# An antibody Fv against a Cupin 2 conserved barrel domain protein

Target, Cupin 2 conserved barrel domain protein (residues unprefixed): MFYKGEDEGYRQPLAGISQKTLVYGKESLLTEFRLSRGSHLPQHSHPQEQTGYMVSGRMLLSIGSEEFEAERGDSWCIPGGVEHGALILEDSVAVEIFSPIRTDYIP

Starting Fv (heavy chain H: and light chain L:, each numbered sequentially): VH: QVQLQESGPGLVKPSETLSLTCTVSGFSVESYLSHWVRQAPGKGLEWLGVIVLDVLYKYNTPFTSRLTISVDTSKNQFSLKLSSVTAADTAVYYCARRRRNVLDHWGQGTLVTVSS VL: EIVLTQSPDFQSVTPKEKVTITCRASQSVSNRLHWYQQKPDQSPKLLIKHTSQLASGIPSRFSGSGSGTDFTLTINSLEAEDAATYYCQQSLRTSATFGQGTKLEIK

This is the structural model for those sequences.
């Protein structure tokens, strides 16, 4: 199904971290994060596999025992159950896909 | 165009505090990981610590009680203070930028001698 | 704490020889192992990144290999200007542990 981009409908689950589910189907859910410089996404995990793409900005992304400097054009895969977190180095936009669907992200 | 330059006193007395500043150009100190590394005469490279923004600091274990790394974003600089120095702290001190997991740019280094 | 141990500490070499330097990590560093060259009175210079990728402007006589805990720097057909000290360095997280160095001198 087609989804038209809008600046409305974002939640702010943490200070400096805005999130919006863009579209979802039976198997996958696409979300966008708008991330303010200096924001911290604490270490956490979930059963869903998470793939991501850095649209703009920079962040220090931790996945399990490794840390990566993610920049525009970089992509990642976080297997289900793996601890991950981030420190936002510049105002950033990332898109991420969850499979299976995160039902807590359904609007 | 990326450049880093160390500055500070070349001579420090024992028991005092060694202070150095790294001035960077061609990038924002806020956007990258900023490292300090030193090298005693005739010895290998020794990592001292890293600062990420003004919020994440990691110091090499032997230095945790004596080392402070800080950043001044308005001057595009980051700094090192090492307290209670001895002759063992005599070294060339380097600042370096980390990008994509490597220390891709280094300063020229500045010799600091600890002597009476 | 990750410790990197290089071998040998010192080697006297003849031009055009093949030279091999090893680096062993006390725990896996994935492919996050890099090599630096340092000539007398100079700053270290990045030589090889991520185990085997040549840095920009580095001659093809240099190569790197390995994985996990065991890594090798090879200089194929040594040149006189390759007399220097070589360091391995890990970047698994934000720290930057170095090996103790390997000094190459020309006979």
């Amino acid at each position: 199904m087609f989804y038209k981009g809008e600046d409305e409908g974002y939640r702010q689950p943490l200070a400096g971290i805005s999130q919006k589910t863009l579209v979802y189907g039976k198997e996958s859910l696409l979300t966008e994060f708008r991330l303010s410089r200096g924001s911290h996404l604490p270490q956490h995990s979930h059963p869903q596999e998470q793939t991501g793409y850095m649209v703009s900005g920079r962040m220090l992304l931790s996945i399990g025992s490794e840390e990566f400097e993610a920049e525009r054009g970089d992509s990642w895969c976080i297997p289900g159950g793996v601890e991950h977190g981030a420190l936002i180095l510049e105002d950033s936009v990332a898109v991420e896909i969850f499979s299976p669907i995160r039902t807590d992200y359904i609007p | 165009q990326v450049q880093l330059q160390e500055s500070g006193p070349g001579l420090v007395k024992p028991s005092e505090t060694l202070s150095l500043t790294c001035t960077v150009s061609g990038f924002s100190v806020e956007s990258y990981l900023s490292h300090w590394v030193r090298q005693a005469p005739g010895k290998g490279l020794e990592w001292l610590g890293v600062i990420v923004l003004d919020v994440l600091y990691k110091y090499n274990t032997p230095f945790t009680s004596r080392l402070t790394i800080s950043v001044d974003t308005s001057k595009n600089q980051f700094s090192l203070k090492l307290s209670s120095v001895t002759a063992a702290d005599t070294a060339v001190y380097y600042c370096a930028r980390r990008r994509r997991n490597v220390l891709d740019h280094w300063g020229q280094g500045t010799l600091v001698t600890v002597s009476s | 704490e990750i410790v990197l141990t290089q071998s040998p500490d010192f080697q006297s070499v003849t031009p055009k020889e093949k030279v091999t330097i090893t680096c062993r990590a006390s725990q896996s560093v994935s492919n996050r192992l890099h090599w630096y060259q340092q000539k007398p009175d100079q700053s270290p210079k990045l030589l090889i990144k991520h185990t085997s990728q040549l840095a920009s402007g580095i001659p093809s006589r240099f190569s790197g290999s390995g994985s996990g805990t065991d890594f090798t720097l090879t200089i194929n057909s040594l040149e006189a200007e390759d007399a220097a000290t070589y360091y391995c360095q890990q970047s698994l997280r934000t720290s930057a542990t170095f090996g103790q160095g390997t000094k190459l001198e020309i006979k």

Every structure here was predicted, and every verdict on binding was computed from those models rather than measured.

## The heavy-chain loops and the acidic strand

The first variant combined H:Arg98→Lys and H:Arg99→Gly in CDR-H3. H:Arg98 had lain against Glu69 in a salt bridge, while H:Arg99 had paired with Glu71, close to the like charge of the target's Arg58. Predicted binding was about unchanged, and the starting design remained the baseline. Both new residues only grazed the target, and CDR-H1 lost contacts with Arg58 and Glu90, but CDR-H2 settled against Gly38, His40 and Leu60. That packing, with relief of the repulsion, may have offset the lost salt bridges.

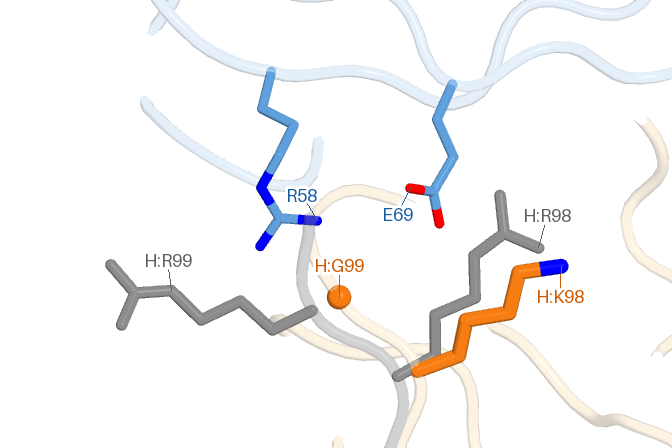
H:Arg98→Lys and H:Arg99→Gly near Arg58 and Glu69, with the old binder laid onto the new pose (old side chains gray, new ones orange, target residues blue). These views use one predicted model apiece and draw its polar contacts as dashes; the discussion ignores those that don't recur across predictions.

H:Val52→Met came with L:Arg93→Ser. The valine had brushed Leu87 and Leu89; the arginine had formed a salt bridge with Glu67, rested on Ser65 and hydrogen-bonded to the backbone of Gly64 and Ser65. This was a far poorer predicted binder, with no dependable pose. Lost arginine contacts or crowding by methionine could each have been responsible.

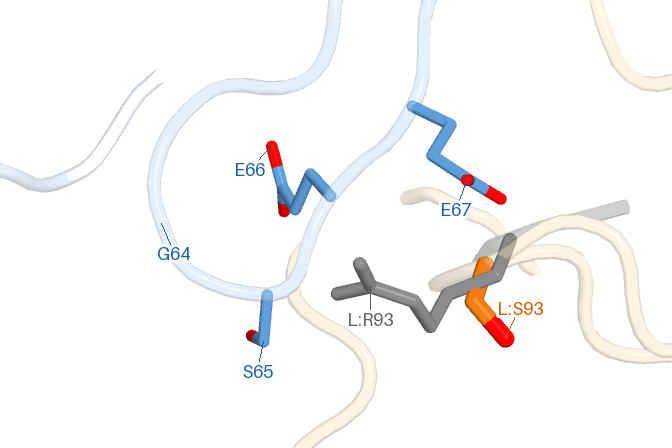
L:Arg93→Ser beside Gly64, Ser65, Glu66 and Glu67.

H:Ser28→Asp altered a CDR-H1 residue that had no lasting contact with the target. The variant was neither a better nor a poorer predicted binder, and was not kept. Aspartate also found no partner, probably lying too far away for its charge to matter.

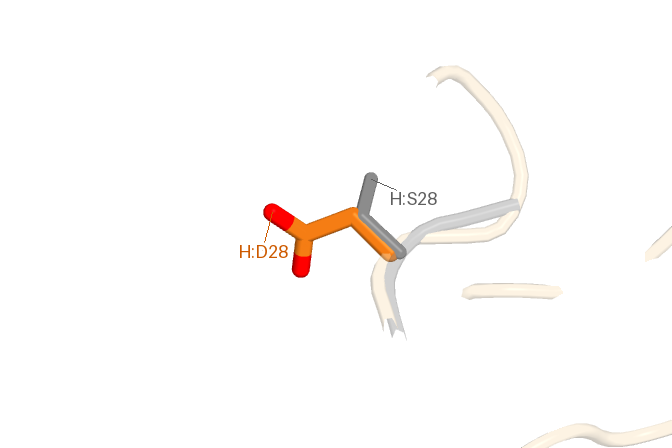
H:Ser28→Asp, with no target residue near enough to be drawn.

H:Arg98→Glu reversed the charge of the residue paired with Glu69. A much poorer predicted binder resulted, and the complex could not be modelled reliably. The edit presumably turned an attraction into repulsion between carboxylates.

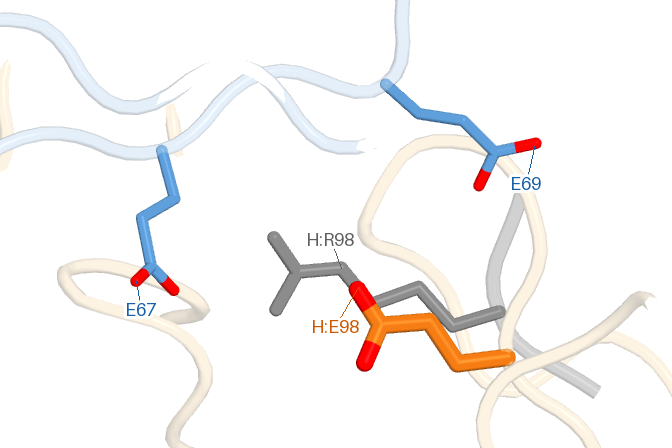
H:Arg98→Glu with Glu67 and Glu69.

H:Arg99→His replaced a salt-bridge partner of Glu71, while L:Ser30→Glu changed a CDR-L1 residue that skimmed Glu66. Together they made a poorer predicted binder whose placement was uncertain. Histidine is mostly neutral and would pair less well with Glu71, and the new glutamate may have repelled Glu66, but the effects could not be separated.

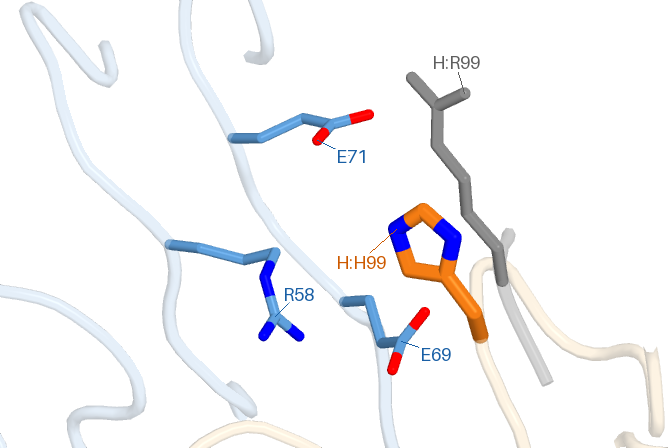
H:Arg99→His with Arg58, Glu69 and Glu71.

## The contacts at Arg37 and around Glu67

H:Glu30→Leu in CDR-H1 was paired with H:Lys58→Arg in CDR-H2. The glutamate had formed a salt bridge with Arg37, and the lysine had scarcely reached Glu67. The variant was a better predicted binder, and both edits entered the baseline. H:Leu30 touched Arg37 only lightly, whereas H:Arg58 made a salt bridge with Glu67. Arginine's longer reach may have helped, although neither edit was tested alone.

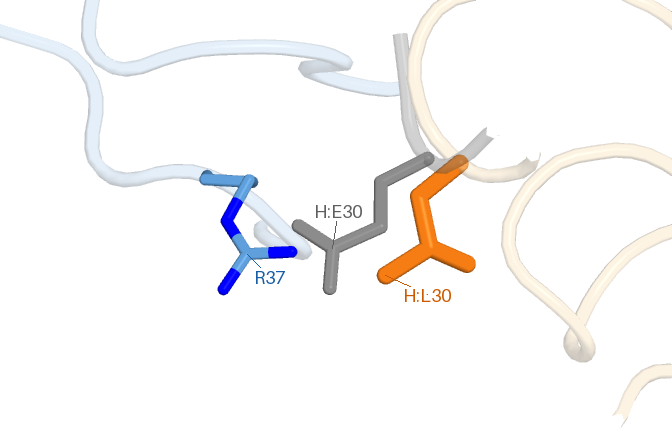
H:Glu30→Leu beside Arg37.

H:Arg58→Asn then replaced that new partner of Glu67, and L:Ser30→His enlarged the residue at the edge of Glu66. The result was a comparable predicted binder, so the baseline stood. Asparagine made no stable contact, and L:Thr94 let go of Leu60 and Glu67, but the histidine leaned on Glu66 and H:Asn101 hydrogen-bonded to the Glu67 backbone. Gains and losses apparently balanced, suggesting that the H:Arg58 salt bridge was replaceable.

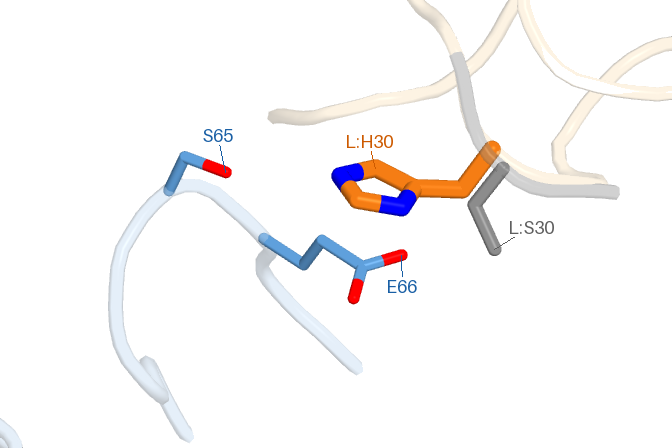
L:Ser30→His beside Ser65 and Glu66.

Another variant carried H:Ser31→Gln and L:Arg32→Ser. The backbone of H:Ser31 had hydrogen-bonded to the target's Arg58. L:Arg32 had paired with Glu66, bonded to the Glu67 backbone and lain against Phe68. It proved a far poorer predicted binder, lacking a trustworthy pose. Serine was probably too short to do the arginine's work, and glutamine may have crowded its own site.

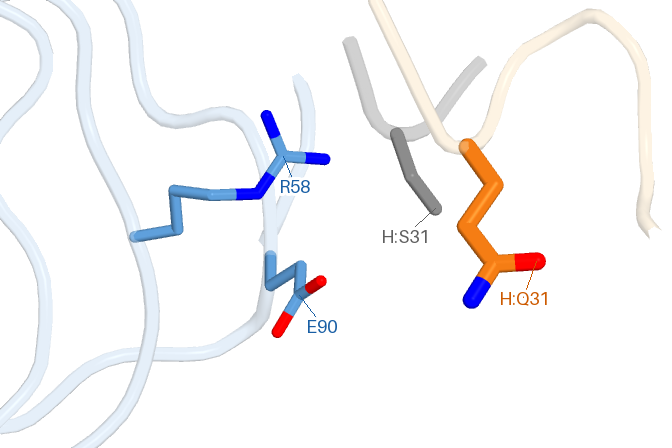
H:Ser31→Gln with Arg58 and Glu90.

## CDR-L3 and the strand backbone

L:Ala96→Arg put a long, charged side chain at a position with no consistent target contact. The Fv became a much poorer predicted binder, and no reliable complex emerged to show why. This position usually lies near the junction of the variable domains, where arginine might have disturbed the loops, however acidic the target nearby.

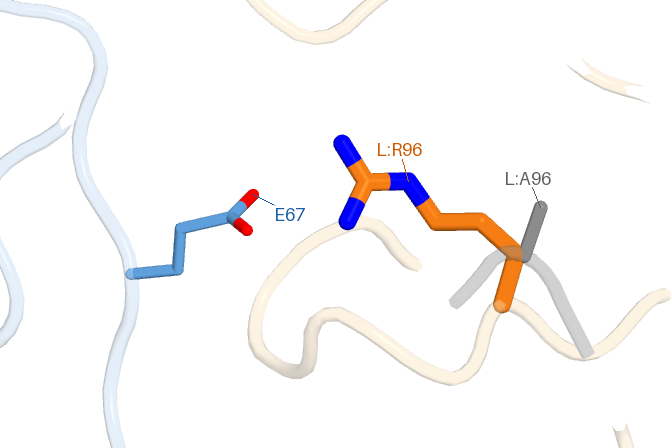
L:Ala96→Arg with Glu67.

H:Leu56→Met accompanied L:Leu92→Tyr. H:Leu56 had made glancing contact with Leu60 and Leu87, while L:Leu92 had rested on Glu66 and shared a backbone-to-backbone hydrogen bond with Glu67. The pair yielded a far poorer predicted binder that could not be placed with confidence. The tyrosine ring may have pushed the backbones apart, though methionine could also have contributed.

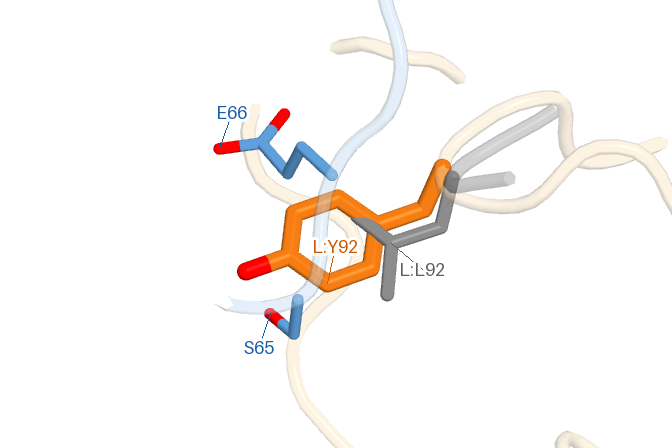
L:Leu92→Tyr near Ser65 and Glu66, with the variant laid onto the baseline's pose.

H:Asn101→Gly and L:Thr94→Ser shortened residues whose backbones had hydrogen-bonded to Glu69 and Glu67, respectively; the threonine had also touched Leu60. This variant was a far better predicted binder and became the baseline. The backbone bonds survived, the serine hydroxyl also bonded to Glu67, and H:Val52 came to rest on Leu60. Smaller residues plausibly let the loops fit the strand more closely, but the credit belonged to the pair.

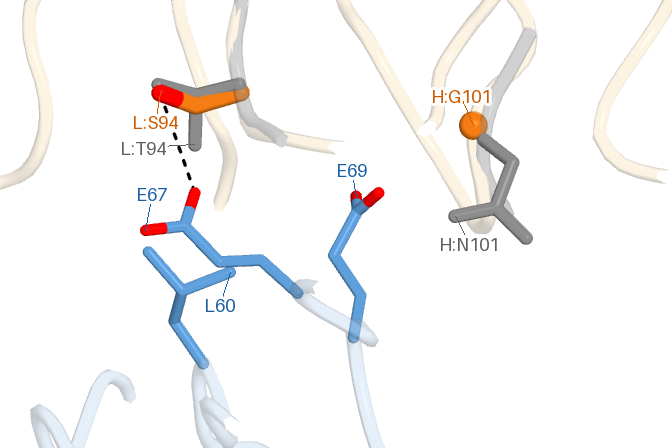
L:Thr94→Ser and H:Asn101→Gly with Leu60, Glu67 and Glu69.

## The heavy-chain contacts from Gly38 to Glu71

H:Val55→Gln changed a CDR-H2 residue that had sat against Leu87. It gave a better predicted binder and was carried into the baseline. Glutamine hydrogen-bonded to the backbone of Gly38, probably because its slender, amide-tipped side chain could reach a polar group that valine could not use.

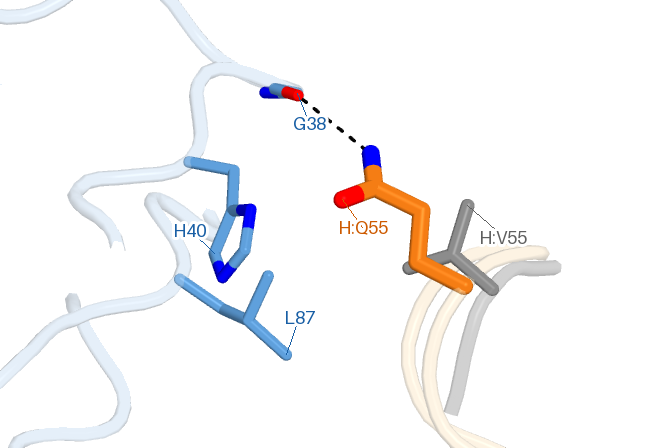
H:Val55→Gln with Gly38, His40 and Leu87.

H:Ser31→Thr was combined with H:Arg98→Ile. By then the serine hydrogen-bonded to Arg37 and Glu90 as well as Arg58, and H:Arg98 still paired with Glu69. The outcome was a much poorer predicted binder. Threonine kept the backbone bond to Arg58 and still touched Glu90 but lost the side-chain hydrogen bonds, and isoleucine hardly met Glu69. The links from H:Gln55 to Gly38, H:Gly101 to Glu69 and L:Arg32 to Glu66 also disappeared, suggesting a disturbance across the interface.

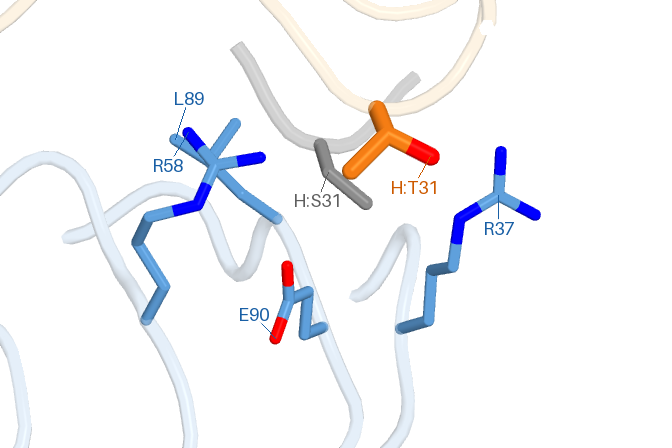
H:Ser31→Thr among Arg37, Arg58, Leu89 and Glu90.

H:Arg99→Gln substituted a neutral amide for the arginine paired with Glu71. This made a poorer predicted binder. Glutamine still reached Glu71, but through a hydrogen bond in place of the salt bridge. The charge therefore seemed useful here; glycine had been tolerated earlier, but alongside another edit and with new packing elsewhere.

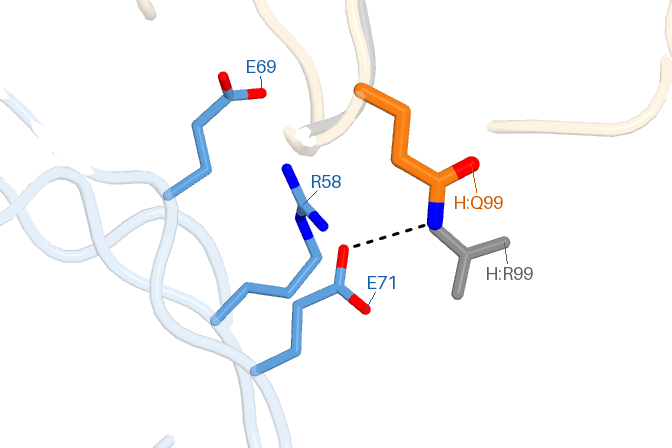
H:Arg99→Gln with Arg58, Glu69 and Glu71.

H:Gln55→Tyr placed an aromatic ring at the position bonded to Gly38. The variant was a far poorer predicted binder. Tyrosine kept that bond, and heavy-chain packing appeared at Gly38, Glu69 and Leu89. However, H:Leu33 left Glu69, and the hydrogen bonds from H:Ser31 to Arg37 and from the L:Ser94 side chain to Glu67 were lost. The ring may have shifted the Fv, though these contacts did not fully explain so large a decline.

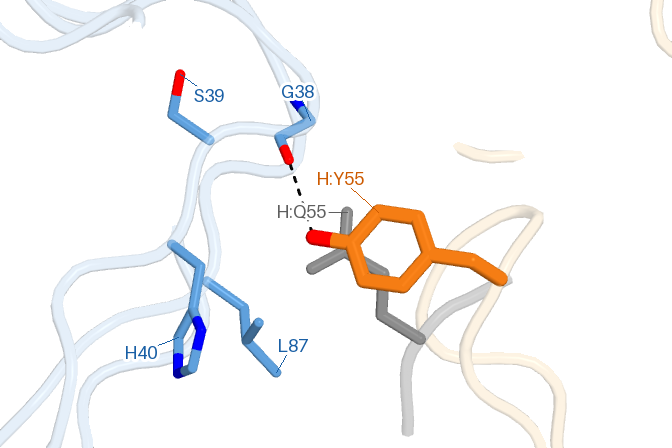
H:Gln55→Tyr with Gly38, Ser39, His40 and Leu87.

## The whole interface

The best design carried H:Glu30→Leu, H:Val55→Gln, H:Lys58→Arg, H:Asn101→Gly and L:Thr94→Ser. It was a far better predicted binder than the starting Fv, with a confidently modelled interface.

Final Fv: VH: QVQLQESGPGLVKPSETLSLTCTVSGFSVLSYLSHWVRQAPGKGLEWLGVIVLDQLYRYNTPFTSRLTISVDTSKNQFSLKLSSVTAADTAVYYCARRRRGVLDHWGQGTLVTVSS VL: EIVLTQSPDFQSVTPKEKVTITCRASQSVSNRLHWYQQKPDQSPKLLIKHTSQLASGIPSRFSGSGSGTDFTLTINSLEAEDAATYYCQQSLRSSATFGQGTKLEIK

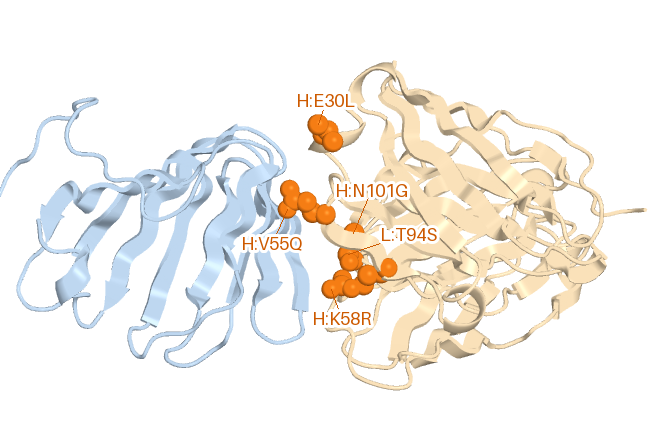
The final complex, with the target pale blue, the binder pale orange and side chains that differ from the start as orange spheres.

The predictions favored a binder that met the target's acidic stretch with well-placed positive charges: L:Arg32 at Glu66, H:Arg58 at Glu67, H:Arg98 at Glu69, H:Arg99 at Glu71, and the never-edited H:Arg100 at Glu71 and Asp74. L:Arg93 also lay against Glu67. Backbone hydrogen bonds tied CDR-L3 to Glu67 and CDR-H3 to Glu69, and there the small pair L:Ser94 and H:Gly101 was preferred. Alongside, H:Val52, H:Leu53 and H:Leu56 covered the hydrophobic patch of Leu60, Leu87 and Leu89, the small hydroxyl-bearing H:Ser31 bonded to Arg37 and Glu90, and the flexible amide of H:Gln55 reached Gly38.

The predictions weighed against an acid in place of H:Arg98, simple neutralization of H:Arg99, arginine in place of L:Ala96 and tyrosine in place of H:Gln55. With less certainty, because the edits were paired, they also discouraged enlarging H:Ser31, H:Val52 or L:Leu92, and shortening L:Arg32 or L:Arg93.